Nanobody substitutions against a Prolixibacteraceae peptidyl-prolyl cis-trans isomerase

A loop leucine on the target, a peptidyl-prolyl cis-trans isomerase from Prolixibacteraceae, nestles against the starting nanobody's CDR1 and CDR2. The site continues across neighbouring strands to a tail that begins hydrophobic and ends acidic. All structures and binding effects here are computed, not measured.

Target sequence: MKKILKGMFVLISAVGFFACSDGIDYEKLRRNELALLDEYIAAKHPGAEETKSGLYYFNEPGTGEGDTIKLGDEVQIYYATWVLKRNEDKELDSVLVDQSSGYLSGHRYEPLEFIAGAGGTIAGLEEGVTYMQPGTKSRLVINSELAYGQSGSGGVGMFQTVLMEVEIYKVIPLEVPEEE

Starting nanobody: QVQLVESGGGLVQAGGSLRLSCAASGRTENVKIMGWYRQAPGKQRELVAAITLSGLIDYGDFVKGRFTISRGNAKNTVYLQMNSLSVEDTAVYYCAAFEYVPRSGGSRTYIRSLYWGQGTQVTVSS

Backbone model:
Amino acid sequence: MKKILKGMFVLISAVGFFACSDGIDYEKLRRNELALLDEYIAAKHPGAEETKSGLYYFNEPGTGEGDTIKLGDEVQIYYATWVLKRNEDKELDSVLVDQSSGYLSGHRYEPLEFIAGAGGTIAGLEEGVTYMQPGTKSRLVINSELAYGQSGSGGVGMFQTVLMEVEIYKVIPLEVPEEE
Amino acid sequence: QVQLVESGGGLVQAGGSLRLSCAASGRTENVKIMGWYRQAPGKQRELVAAITLSGLIDYGDFVKGRFTISRGNAKNTVYLQMNSLSVEDTAVYYCAAFEYVPRSGGSRTYIRSLYWGQGTQVTVSS
Repeated sequence: MKKILKGMFVLISAVGFFACSDGIDYEKLRRNELALLDEYIAAKHPGAEETKSGLYYFNEPGTGEGDTIKLGDEVQIYYATWVLKRNEDKELDSVLVDQSSGYLSGHRYEPLEFIAGAGGTIAGLEEGVTYMQPGTKSRLVINSELAYGQSGSGGVGMFQTVLMEVEIYKVIPLEVPEEE
Repeated sequence: QVQLVESGGGLVQAGGSLRLSCAASGRTENVKIMGWYRQAPGKQRELVAAITLSGLIDYGDFVKGRFTISRGNAKNTVYLQMNSLSVEDTAVYYCAAFEYVPRSGGSRTYIRSLYWGQGTQVTVSS
């Protein structure tokens, strides 16, 4: 009976590595990610073009007022994050891995706060907010190079694309003294 | 803790070019953003360009493709290439560095500091 645990030696994963070098074919993982990303964009956002960095962003139709967010601004957001995956039938799917408290239930409790460009969040989000104005909402499709990379984090594994829904709650512009 | 030294300012005729340099020294490990601001007499200090460690760049609206910010190999030096200069570009140009130091004790907040150079004069004559 104890051999069942060894039979589940899918290994996991808990080890996180095939070999090593570590036995992990990083090139294949990245290739698979990009193929899945391309399939997702073709299905959900046909004709969309990425930014120079490889980010996709989709601002909601409607009005933003004021300037776009600048580097050094303090930004407060509500958000949800999914990992792009395939389901058991090998179809496109996504799995929720994070959100600001209550976001998907329609609540706006504690926002996430960061400084745009200071490296306190993933690069795709830091870039993405610079295309946004206070009080606006966008969706981001963020390949692993701009997200959690080879290492992953929490519910995000190696070389996984994340999807974000981002609502700008508040922007505090960087204060620059007129004189020293 | 961070010192900034600008160079490369001077007098130039309209249509000309200048290249500004700024070197940061001291405790620079938490400097995340560097950039250039300018201030003409009687005006507020305004953003010219900023660049992050990852290479994300922001320009002031008035730049309109005429200026380019870049980072030196050592990451503690930034450059501003200014082309197609006009008399409206006459100002003191200040290097700026933005430091974000994580607070100790498990807080997820930062101590934020902004450092300035002494400024370098750019004068564009017609």

Numbering is sequential along each chain, not by an antibody scheme. Each trial modifies the reference, the best design so far.

Problem 1. How do L56Y and D58E, both in CDR2, affect the starting design?

Solution. The modelled interaction gets weaker. Tyr56 keeps leucine's contacts with target Leu71 and Glu127 and adds a hydrogen bond to Thr130. Glu58, like aspartate, bonds to the target's Leu71 backbone, and also touches Lys70. These contacts do not explain the decline.

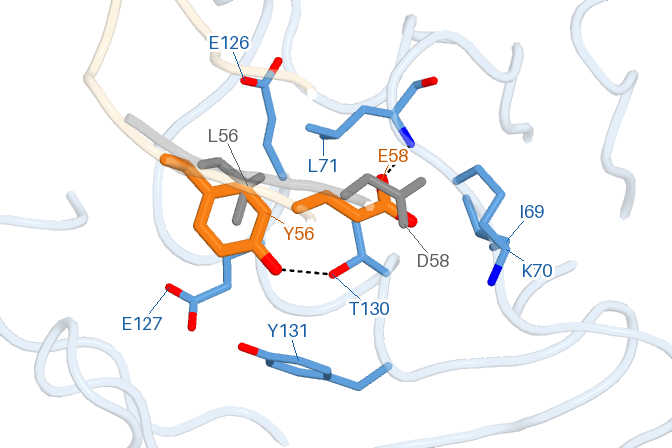
L56Y and D58E near Lys70, Leu71, Glu127 and Thr130, with old side chains gray, new ones orange and target residues blue. Dashes in these pictures mark polar contacts in a single prediction; the text goes by what most predictions agree on, which may be fewer bonds.

Problem 2. What follows from L56N in CDR2 with Y100M in CDR3?

Solution. The variant scores far below the reference and cannot be placed reliably. Leu56 had rested on target Leu71 and Glu127, and Tyr100 on target Ile115 and Ala118. Polar asparagine may suit Leu71 poorly, but either substitution could be responsible.

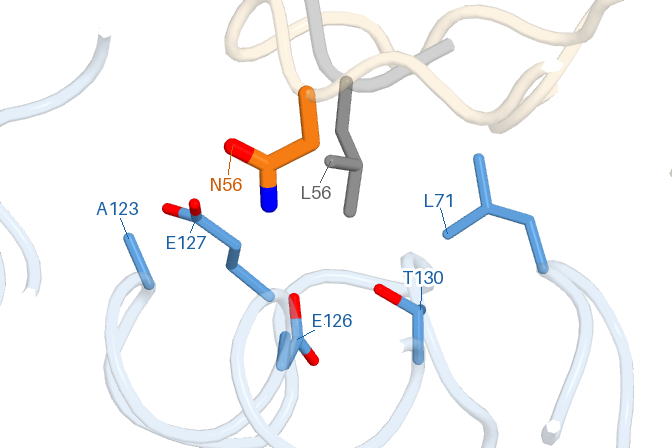
L56N beside target Leu71, Glu126 and Glu127.

Problem 3. How does K32M in CDR1 fare alongside D58V in CDR2?

Solution. The modelled interaction gets much weaker, and the pose is uncertain. In the reference, Lys32 touches target Ala118 and Asp58 bonds to the target's Leu71 backbone. Both substitutions replace a charge with a nonpolar group, and their effects cannot be separated.

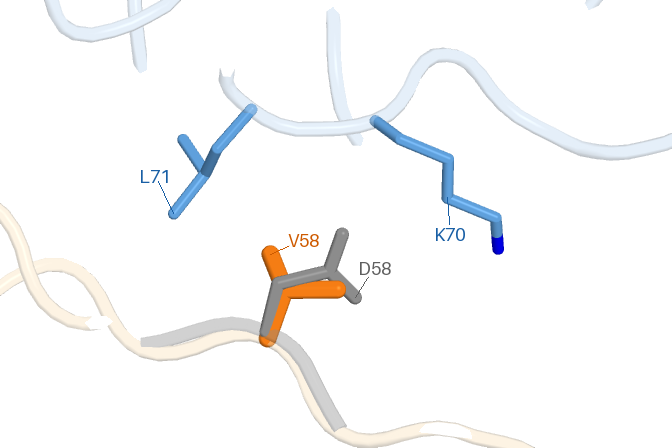
D58V, laid onto the earlier design's pose, near target Lys70 and Leu71.

Problem 4. What do the adjacent CDR2 substitutions L56I and I57W do?

Solution. They score far below the reference, with no dependable placement. Isoleucine shifts the branch point of a side chain lying against target Leu71 and Glu127, while tryptophan adds bulk where Ile57 only grazed Leu71. Either might disturb the loop's fit.

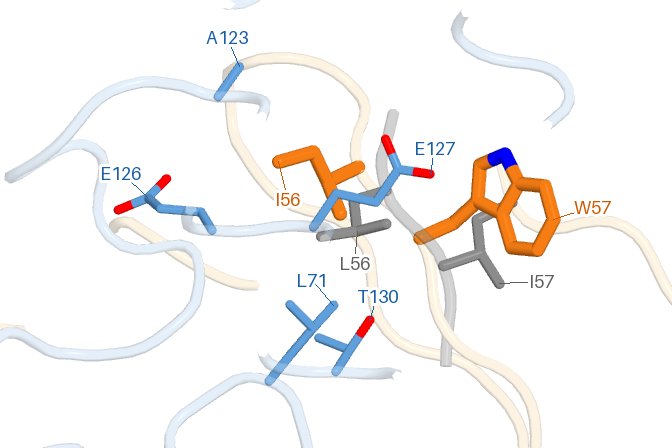
L56I and I57W near target Leu71, Glu127 and Thr130.

Problem 5. What happens with I33V in CDR1 and S54A in CDR2?

Solution. A much weaker modelled interaction results, without a trustworthy pose. Ile33 had lain against target Leu71 and Gly117, whereas binder Ser54 had no consistent partner. Shortening Ile33 may leave a gap, though this trial does not isolate it.

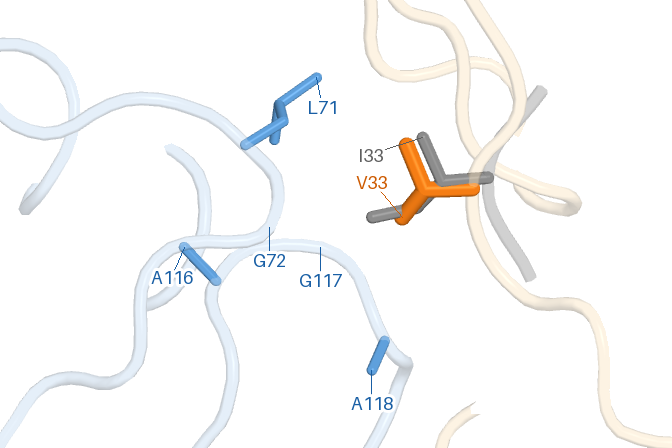
I33V beside target Leu71, Gly117 and Ala118.

Problem 6. How does F98L in CDR3 compare with the reference?

Solution. It scores above the reference and is carried forward. Leucine keeps phenylalanine's contact with target Leu174. Binder Arg112 and Leu114 now also reach Leu174, and Arg112 gains a hydrogen bond to the target's Gly72 backbone. Removing the ring may let these neighbours settle closer.

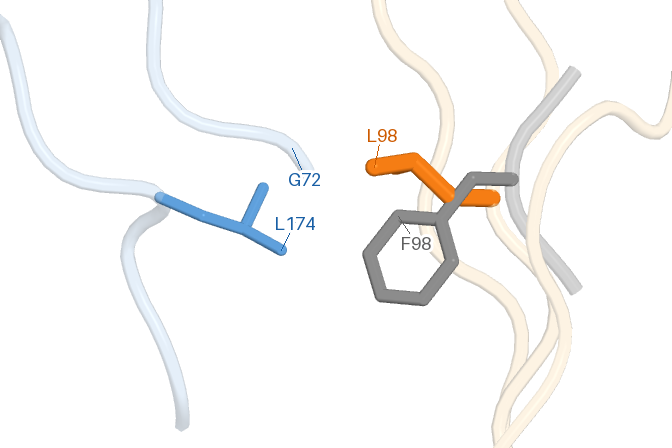
F98L with target Gly72 and Leu174.

Problem 7. What is the effect of L56V in CDR2?

Solution. The modelled interaction weakens. Valine still touches target Glu127 but loses Leu71, suggesting that leucine's extra length is useful for spanning the target's helix and loop.

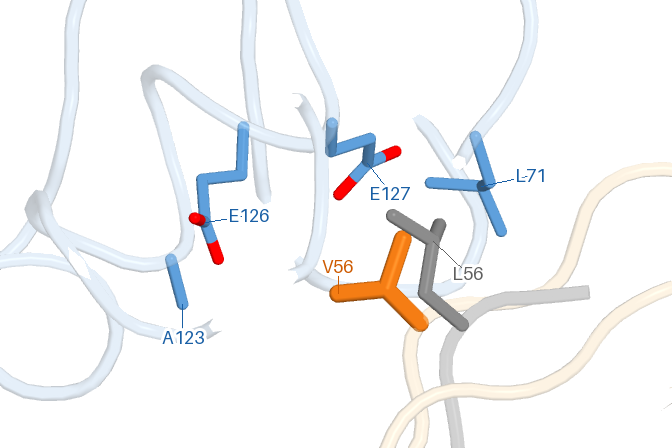
L56V near target Leu71 and Glu127.

Problem 8. Where does L114K in CDR3 leave the design?

Solution. It scores far below the reference. Lysine retains the contact with target Leu174 and bonds to the Glu175 backbone, but binder Arg112 loses its hold on target Gly72 and Leu174. A second positive charge near that arginine may displace it.

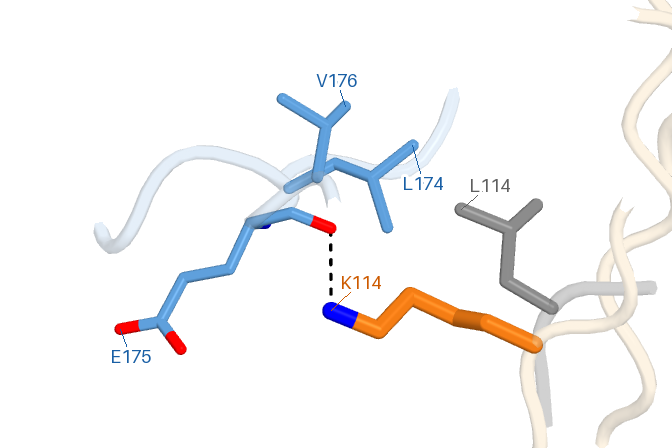
L114K along target Leu174, Glu175 and Val176.

Problem 9. What does T52H do in CDR2?

Solution. The modelled interaction becomes far weaker, and no convincing arrangement emerges. Thr52 had fitted against target Leu71 and Gly117, where a histidine ring probably lacks room.

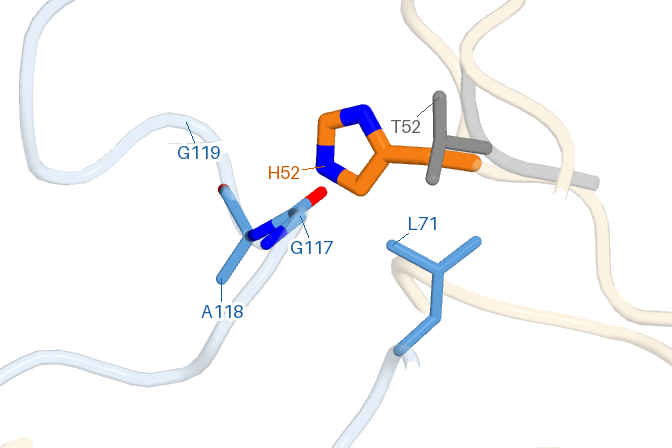
T52H beside target Leu71 and Gly117.

Problem 10. How do G55D in CDR2 and Y110F in CDR3 perform together?

Solution. The modelled interaction gets stronger, and both join the reference. Neither glycine nor aspartate at 55 has a steady target partner. Without its hydroxyl, the ring at 110 stays on target Ile115 and touches Glu74 in place of Phe114. Binder Leu98 loses target Leu174, and the contacts offer no clear reason for the gain.

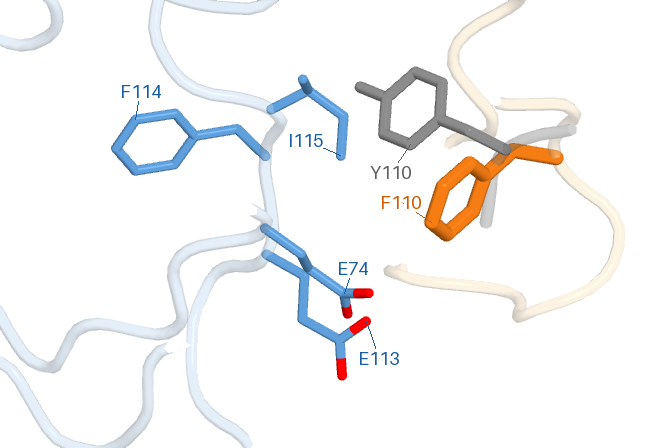
Y110F near target Glu74, Phe114 and Ile115.

Problem 11. What comes of L56D in CDR2 with R112H in CDR3?

Solution. This pair scores far below the reference. Asp56 loses target Glu127, which may repel it, and only brushes Leu71. His112 keeps target Ile115 but lacks arginine's Gly72 backbone bond and Leu174 contact, plausibly because it is shorter. Both losses could contribute.

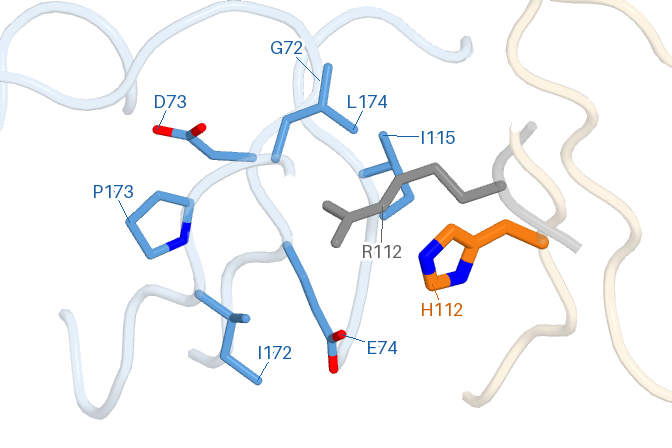
R112H among target Gly72, Ile115 and Leu174.

Problem 12. How does the design respond to T52S in CDR2 and Y100V in CDR3?

Solution. It scores above the reference and replaces it. Ser52 keeps target Gly117 but gives up Leu71, while Val100 covers target Ile115 and Ala118 as tyrosine did. Binder Asp58 recovers the Leu71 backbone bond seen at the start, and Leu98 meets target Gly72 and Leu174. Smaller side chains may allow closer seating, though neither earns the credit alone.

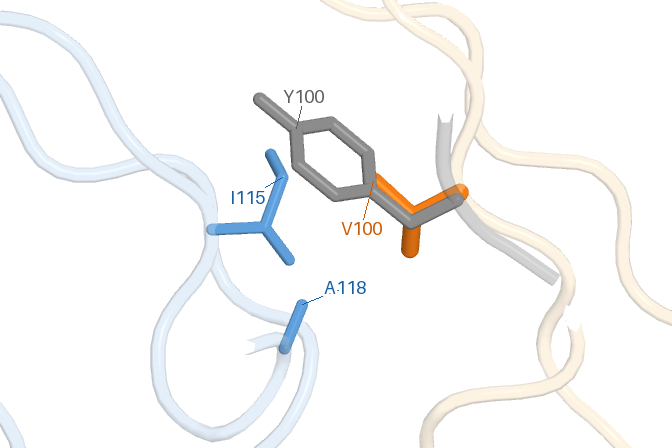
Y100V beside target Ile115 and Ala118.

Problem 13. What results from I33L in CDR1 plus D58G in CDR2?

Solution. The modelled interaction is about unchanged, so the reference stays. Leu33 preserves isoleucine's contacts with target Leu71 and Gly117. Gly58 loses target Lys70 and the Leu71 backbone bond, and binder Leu98 leaves target Gly72. Binder Ala50 now touches Leu71, perhaps compensating.

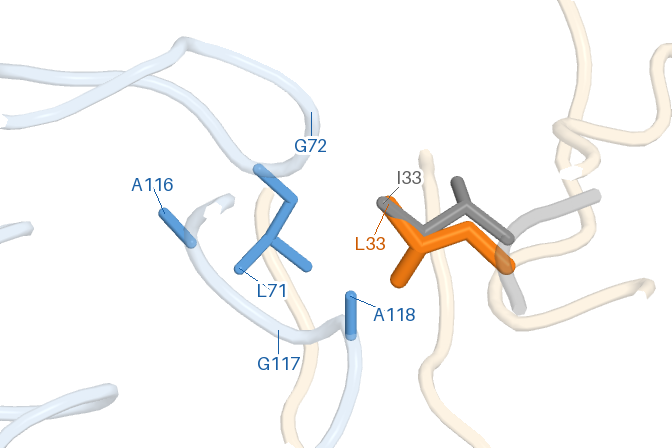
I33L near target Leu71, Gly72 and Gly117.

Problem 14. How does K32Y in CDR1 fare?

Solution. It scores about level with the reference and is not kept. Both side chains lean on target Ala118, so this contact appears not to need a positive charge.

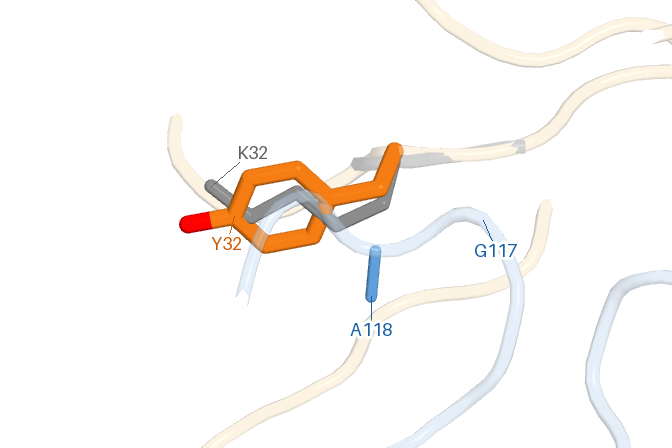
K32Y beside target Gly117 and Ala118.

Problem 15. What happens when S52L in CDR2 accompanies V100G in CDR3?

Solution. The modelled interaction gets much weaker, leaving the nanobody's position unresolved. Leucine may crowd target Gly117 where serine fitted, while glycine removes the side chain covering target Ile115 and Ala118. Crowding would agree with T52H, but both substitutions may matter.

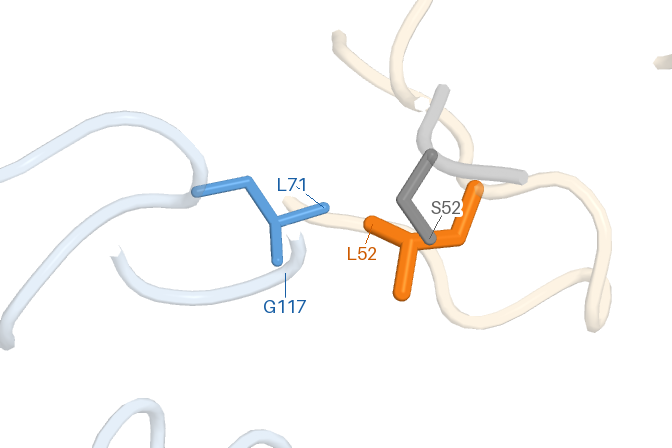
S52L near target Leu71 and Gly117.

Problem 16. What does L98D do in CDR3?

Solution. The variant roughly ties with the reference, which keeps Leu98. Aspartate only skims leucine's target partners, Gly72 and Leu174, and binder Arg112 loses a bond to the target's Ile172 backbone. New contacts may offset this: binder Gly42 and Ser54 hydrogen-bond to target Glu179 and Glu126 respectively, and binder Arg45 meets target Pro177.

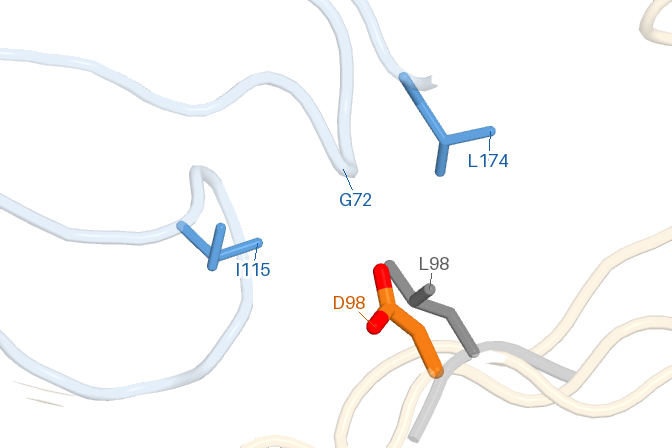
L98D with target Gly72, Ile115 and Leu174.

Problem 17. How does F110L in CDR3 compare?

Solution. The modelled interaction holds about steady, and Phe110 stays. In this comparison both phenylalanine and leucine rest on target Phe114 and Ile115, suggesting that nonpolar cover suffices without an aromatic ring.

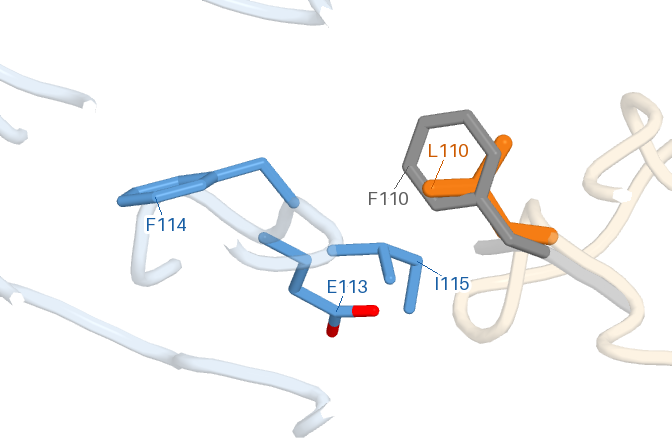
F110L beside target Glu113, Phe114 and Ile115.

The best design carries T52S, G55D, F98L, Y100V and Y110F. Its modelled interaction is far stronger than the starting design's, and its interface is predicted with confidence.

Final nanobody: QVQLVESGGGLVQAGGSLRLSCAASGRTENVKIMGWYRQAPGKQRELVAAISLSDLIDYGDFVKGRFTISRGNAKNTVYLQMNSLSVEDTAVYYCAALEVVPRSGGSRTFIRSLYWGQGTQVTVSS

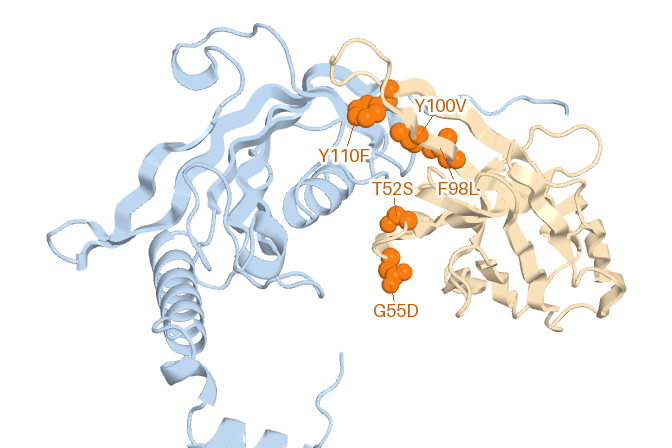
The final complex, with the target pale blue, the binder pale orange and side chains that differ from the start as orange spheres.

Around target Leu71 and Gly117, the predictions favor isoleucine or leucine at binder position 33, a small side chain at 52, and leucine at 56 to bridge to the target's helix. Binder Asp58 supplies a backbone hydrogen bond, although its loss is tolerated alongside I33L.

Across target Ile115 and Leu174, they favor nonpolar binder residues, Val100, Leu114 and phenylalanine or leucine at 110, with the long Arg112 reaching the target's backbone. Position 98 does better with leucine than phenylalanine and also accepts aspartate. In the untested framework, Tyr37 and Trp116 cover target Val176, while Gln39, Gln44 and Arg45 meet the acidic tail.

The predictions argue against bulk at 52, a shortened side chain at 56 and lysine at 114. Less certainly, since the evidence comes from paired substitutions, they also disfavor shortening Ile33, replacing Arg112 with histidine and stripping position 100 to glycine.